The target is a DUF4286 family protein from Phycisphaerales.

Target sequence: MSAQGPISLTVSPVAYTVIAETANSDSARAFSDWLLNGHIADVIRAGALSGSLVRIDTGDSQIYRFEVRYMFASDAAFRAYEAGPAASLRAEGIALFGPDSEHHVHFERTLGTVLNDSVRG

Starting binder: RRYEVDLDNDPEIVRDLLRYFRRHDGRDPSPSEIVRRLRELQAFARERGGVPEGQEDVAEALEAVQRERAAR

The predicted pose of the binder on its target:
Amino acid sequence: MSAQGPISLTVSPVAYTVIAETANSDSARAFSDWLLNGHIADVIRAGALSGSLVRIDTGDSQIYRFEVRYMFASDAAFRAYEAGPAASLRAEGIALFGPDSEHHVHFERTLGTVLNDSVRG
Amino acid sequence: RRYEVDLDNDPEIVRDLLRYFRRHDGRDPSPSEIVRRLRELQAFARERGGVPEGQEDVAEALEAVQRERAAR
């Protein structure tokens, strides 16, 4: 039984994460350049609070793996992004890096709720 | 020996295998999955000989890619 009642709402940030892999160094460069030279900024302009690009060390010299993580203020903010600008931004990515492109990149996507966001003080 | 692939000195083998699976099976496995399966195939072949159960498609793909390269 809650002493506060049910009307108290907690707004948690969400993390939208894209894991990308390619086995081609030219494709990896084209993909990371595209992200750094406009696409991440476009997603931020479209509603994300931030975007990060991380190169993940896989231990395999032929594998280029990246994590792109976009933070959104809430599930509602992410849903607004998905309902509006996401489609055109995603279509651009598919045209440039999809299965039939010159620079095919394999993608996996996750959405998660931020449970804790501790920072150095 | 038959499935010996030097992943460090063959910079295109993973890409070529990915292209093979897409062309012949319409599949899009991740590069990391292909590397894992190649290592399993090589370890089994080195230790036991032959092809482990469940890796027949990777073995076929590798042989096909090697054959295509030799025909150049």
């Amino acid at each position: 039984m809650s002493a506060q009642g049910p009307i108290s709402l907690t707004v948690s940030p969400v993390a939208y994460t894209v894991i990308a892999e390619t086995a081609n160094s030219d494709s990896a460069r084209a993909f990371s350049d595209w992200l750094l030279n406009g696409h991440i900024a476009d997603v931020i302009r479209a509603g994300a609070l931030s975007g990060s690009l991380v190169r993940i060390d896989t231990g395999d010299s032929q594998i280029y793996r990246f994590e792109v993580r976009y933070m959104f203020a809430s599930d509602a903010a992410f849903r607004a992004y998905e309902a509006g600008p996401a489609a055109s931004l995603r279509a651009e990515g598919i045209a440039l890096f999809g299965p039939d492109s010159e620079h095919h990149v394999h993608f996996e996507r996750t959405l998660g709720t931020v449970l804790n966001d501790s920072v150095r003080g | 020996r038959r499935y010996e692939v030097d992943l460090d000195n063959d910079p295109e083998i993973v890409r070529d295998l990915l292209r093979y699976f897409r062309r012949h099976d319409g599949r899009d496995p991740s590069p990391s999955e292909i590397v894992r399966r190649l290592r399993e195939l090589q370890a089994f072949a080195r230790e036991r000989g032959g092809v482990p159960e469940g890796q027949e498609d990777v073995a076929e793909a590798l042989e096909a890619v090697q054959r295509e390269r030799a025909a150049r």

Every structure and binding outcome here is computed, not measured.

Is the binder predicted to bind worse after D8E+V14F+R22K than its parent, the best design so far?

Result: Yes, it binds worse in the prediction, and the parent stays. In the binder's first helix, V14 rests against target A23 and Q62, while R22 touches target P99 and forms a salt bridge with D100. Loop residue D8 only grazes target S61. The candidate cannot be placed reliably; phenylalanine may be too bulky, or lysine a poor substitute for arginine's broad charged tip.

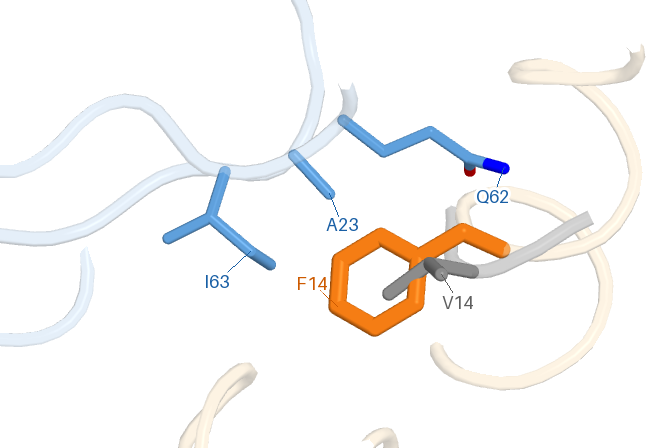
V14F laid onto the parent's pose near target A23, Q62 and I63, with the old side chain gray, the new one orange and target residues blue. Dashes in these pictures mark polar contacts in a single prediction; the text follows the consensus of the predictions, so the two can differ.

Up, down, or flat: predicted binding after L7Y+D10E?

Result: Down, so both mutations are dropped. These loop positions hydrogen-bond to target Q62 through their backbones. New side chains could in principle preserve such bonds, so the contacts do not explain why the pose becomes uncertain.

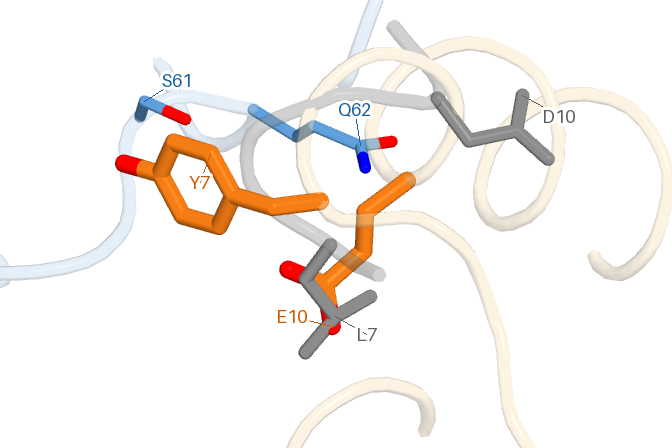
L7Y+D10E laid onto the parent's pose near target S61 and Q62.

Does R22K+P31D retain, exceed, or fall short of the parent's predicted binding?

Result: It falls short and is discarded, with no dependable pose. P31, in the binder's second helix, sits against target E21, T22 and A23. Aspartate would replace a rigid, nonpolar ring with a negative charge near that glutamate, though R22K may also contribute.

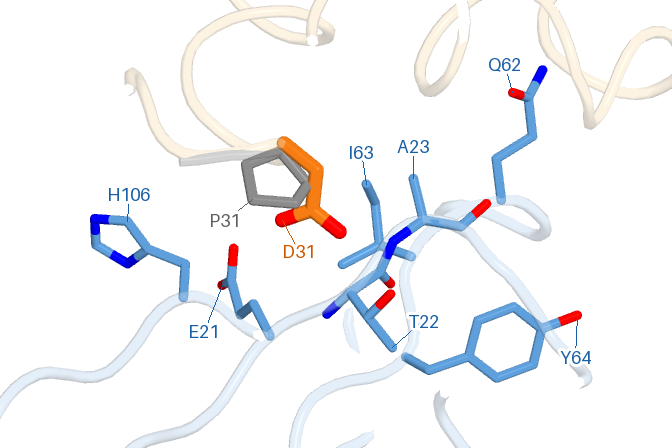
P31D overlaid on the parent's pose, with target E21, T22, A23 and I63 among its neighbors.

Claim: the R2L+R15W candidate and its parent are predicted to bind about equally. True or false?

Result: False; the candidate is predicted to bind better and becomes the parent. Position 2, in a loop, has no lasting target contact either way. In the first helix, R15 touched only target N24, whereas W15 covers A23 too. The broad ring probably buries more surface, although neither mutation is tested alone.

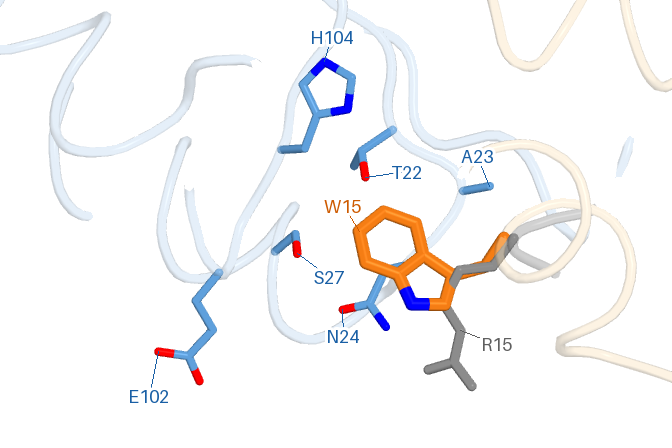
R15W beside target A23, N24 and H104.

Would D10R+R22K+D28Y be a predicted gain or loss for binding?

Result: A large loss, and the parent stands. Binder loop residue D28 hydrogen-bonds to target H104 and, through its backbone, H106; tyrosine is much larger and uncharged. The contacts of D10 with target Q62 and R22 with target P99 are also at stake. Without a trustworthy pose, the cause stays open.

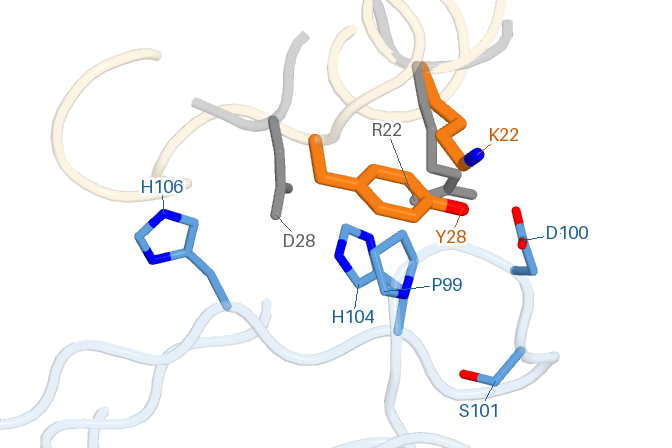
D28Y+R22K laid onto the parent's pose near target P99, D100, H104 and H106.

How does V14L+V35A look for predicted binding?

Result: Promising: modelled binding improves, and both mutations carry forward. L14 still touches target A23 and Q62 and now reaches I63, though the backbone bond to Q62 is gone. In the second helix, A35 only skims target D60 and I63, where valine lay firmly against I63. Binder P31 gains target I63 and H106 while losing A23. Growing one side chain and trimming another may let the helices settle better around that isoleucine.

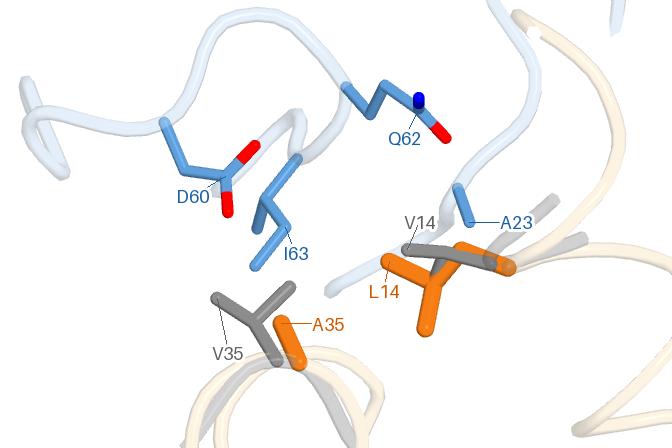
V14L+V35A with target A23, D60, Q62 and I63.

Is the binder expected to bind worse after L7M+S30V?

Result: Yes, far worse in the prediction, so the pair is rejected. In the parent's loops, L7 bonds through its backbone to target Q62, and S30 lies against target H106. The candidate's placement is unresolved, but branched valine might crowd a site that suits serine.

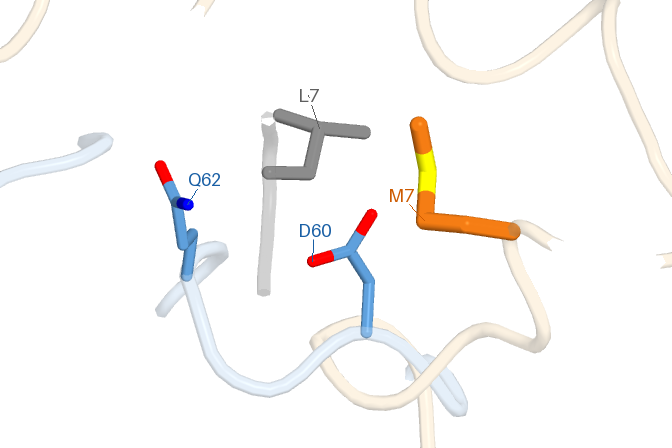
L7M overlaid on the parent's pose near target D60 and Q62.

Up, down, or flat: computed binding after P11E+A35V+R39S?

Result: Sharply down, with no reliable pose, and nothing is kept. Serine cannot replace the salt bridge from R39, in the binder's second helix, to target D60. Glutamate adds negative charge where loop residue P11 brushed target Q62, and V35 restores bulk near target I63. Any of these could matter.

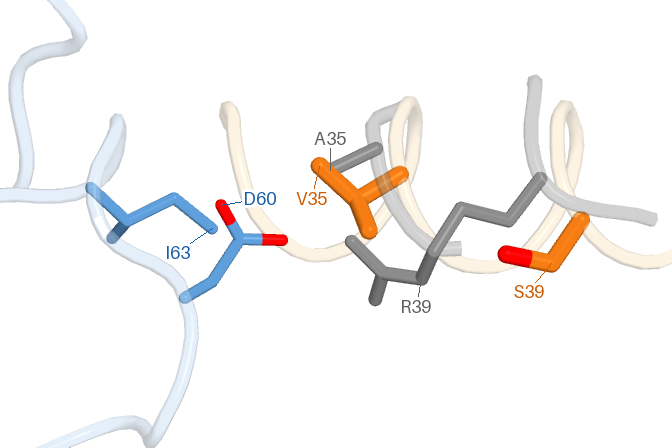
A35V+R39S beside target D60 and I63.

Does L14I+W15R+A35V retain, exceed, or fall short of the parent's modelled binding?

Result: It falls short, and the parent remains. W15 covered target A23, N24 and H104, while arginine scarcely reaches N24. V35 regains target I63, but binder positions 14 and 31 both lose it, and R22 slips off target H104. Thinner coverage plausibly explains the decline.

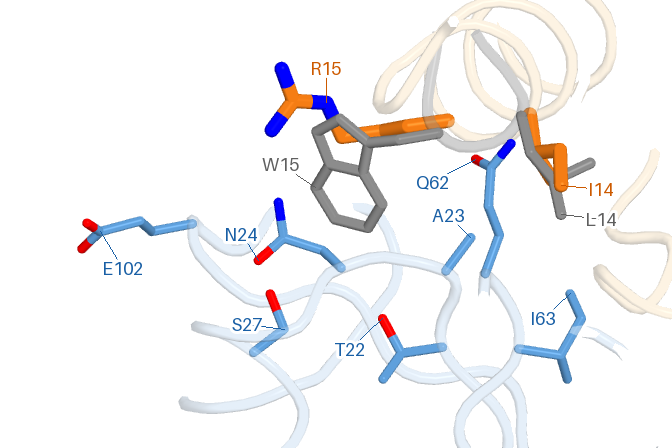
L14I+W15R near target A23, N24, Q62 and I63.

Claim: the D8P+D28E candidate and its parent are expected to bind about equally. True or false?

Result: False; predicted binding is far worse, and the candidate is set aside. D8 only brushes target Q62, but proline could constrain its loop. D28 bonds through its backbone to target H106, and longer glutamate might disturb that fit despite keeping the charge. No pose is firm enough to tell.

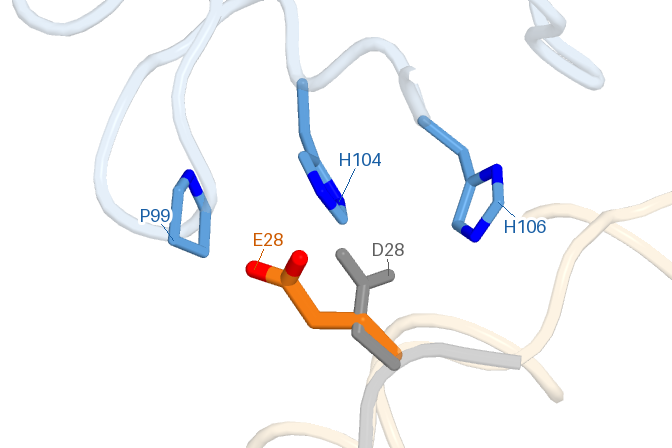
D28E near target P99, H104 and H106.

Would D28E+S30R be a gain or a loss for modelled binding?

Result: A large loss, so neither is adopted. Both binder positions contact target H106 in the parent, and both receive longer side chains. The pose becomes doubtful, suggesting that this loop needs compact residues.

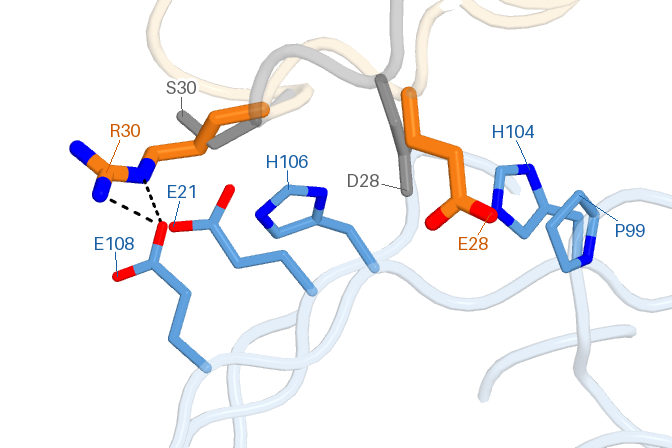
D28E+S30R with target E21, P99, H104, H106 and E108.

How does L14M+S30Q look for computed binding?

Result: Poor; predicted binding deteriorates greatly, and the parent is retained. Flexible methionine replaces the leucine fitted against target A23, Q62 and I63, while glutamine enlarges the serine beside target H106. Again, a candidate with a bigger residue at 30 has no settled pose, though L14M may share responsibility.

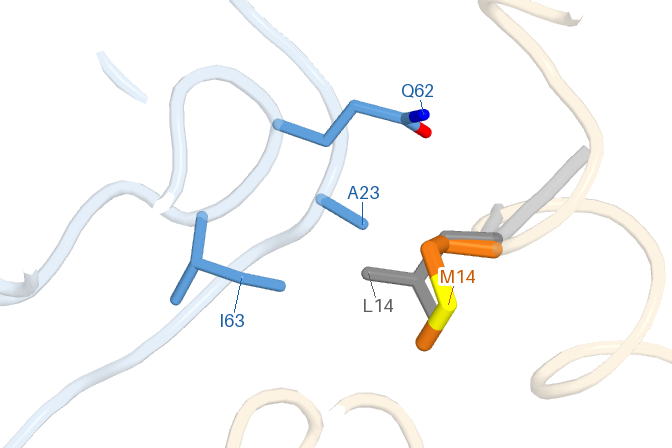
L14M beside target A23, Q62 and I63.

Is the binder predicted to bind worse after L7F+L18M?

Result: No, it is predicted to bind far better and becomes the parent. F7 keeps the backbone bond to target Q62. In the first helix, L18 hardly reached target A23, whereas M18 lies against T22, A23 and H104. Binder R19 gains a hydrogen bond to the target's S101 backbone, and R22 regains its salt bridge to target D100 while leaving H104. Binder L14 loses target A23. Methionine's unbranched reach may fill a gap, but F7 could contribute too.

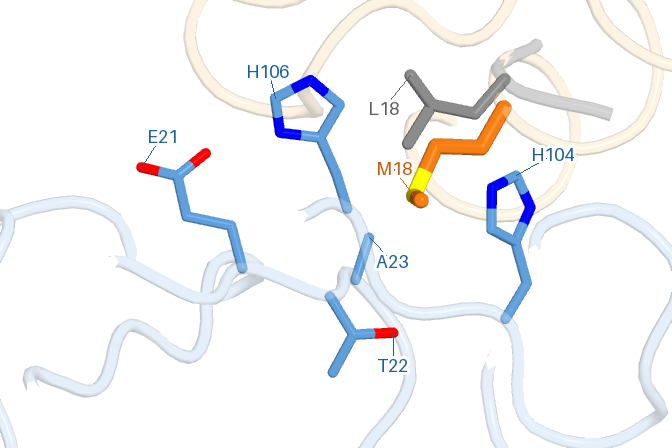
L18M with target E21, T22, A23, H104 and H106.

Up, down, or flat: expected binding after M18Q+P29L?

Result: Down, and both are dropped. Q18 keeps target H104 but loses T22 and A23, and binder L14 loses a backbone bond to target Q62. Loop position 29 only grazes target H106 either way. Glutamine is about as long as methionine, so its polar tip is the likelier problem.

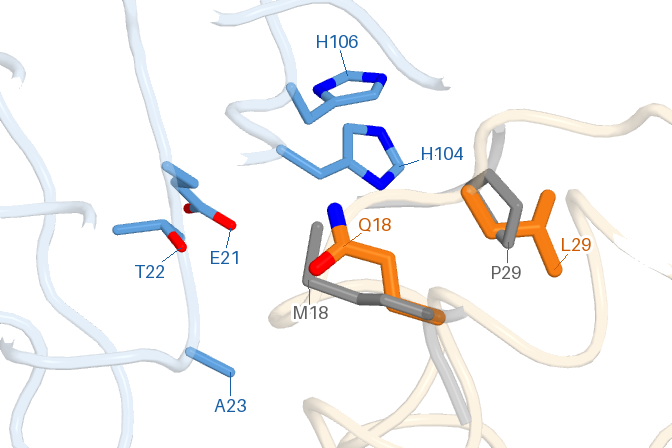
M18Q+P29L near target T22, A23, H104 and H106.

Does R22F+S30L retain, exceed, or fall short of the parent's computed binding?

Result: It falls far short and is rejected, its placement uncertain. Phenylalanine might still touch target P99 but cannot pair with D100 as binder R22 does. Leucine at 30 once more puts bulk beside target H106.

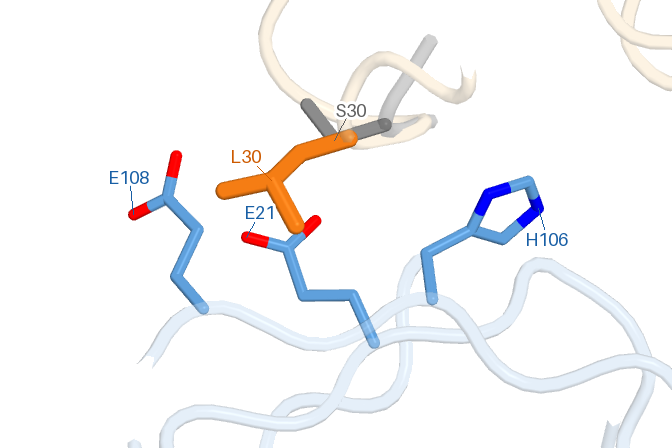
S30L near target E21, H106 and E108.

Claim: the D10Q+P29L+V58L candidate and its parent bind about equally in the prediction. True or false?

Result: False; the candidate is predicted to bind better and takes over as parent. Q10 keeps the backbone bond to target Q62, L29 still skims target H106, and position 58, in the third helix, makes no stable target contact. Elsewhere, binder I13 gains a backbone bond to target Q62, and D28 a hydrogen bond to target H106. The benefit seems indirect and cannot be assigned to one mutation.

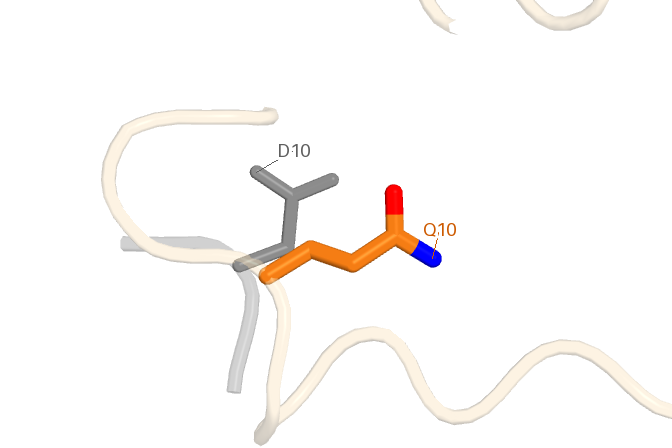
D10Q, with no target residue close enough to be drawn.

Would L14E+R19F+D28N be a predicted gain or loss?

Result: A large loss, leaving the parent in place and the candidate without a credible pose. Glutamate puts charge where binder L14 meets target Q62 and I63. Phenylalanine cannot make R19's hydrogen bond to target S101, and asparagine removes D28's charge beside target H104 and H106.

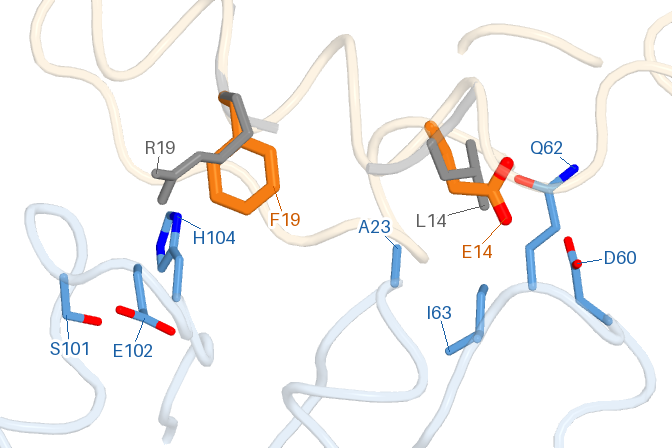
R19F+L14E laid onto the parent's pose near target Q62, I63, S101 and H104.

The best design carries R2L+L7F+D10Q+L14 in place of V14, together with R15W+L18M+P29L+V35A+V58L, and is predicted to bind far better than the start, with a confidently modelled interface.

Final binder: RLYEVDFDNQPEILWDLMRYFRRHDGRDLSPSEIARRLRELQAFARERGGVPEGQEDLAEALEAVQRERAAR

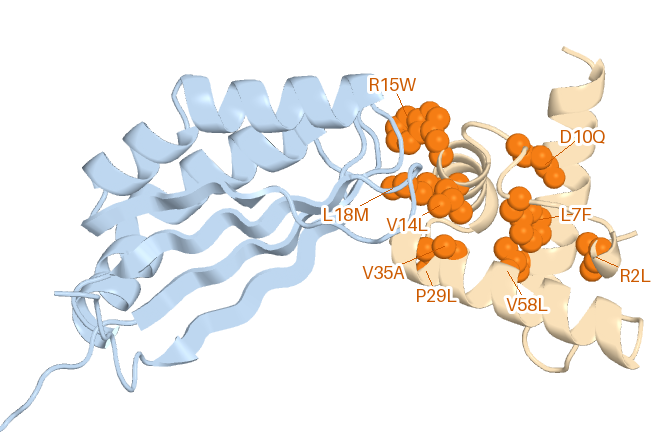
The final complex, with the target pale blue, the binder pale orange and side chains that differ from the start as orange spheres.

What does this target want? The predictions favor a nonpolar face on the binder's first helix: L14 against target Q62 and I63, W15 over A23, N24 and H104, and M18 against H104. Backbone bonds from binder positions 10, 13 and 14 hold target Q62. Arginines supply polar anchors, R19 to the target's S101 backbone, R22 to D100 and R39 to D60.

They also favor compact residues around the start of the second helix: D28 and S30 at the target's histidines, P31 against target E21 to A23 and I63, S32 bonding to target E21 and R65, and a small A35. They disfavor enlarging binder position 28 or 30, replacing the anchoring arginines, and putting polar side chains at 14 or 18. Because every mutation came with others, these preferences remain inferences.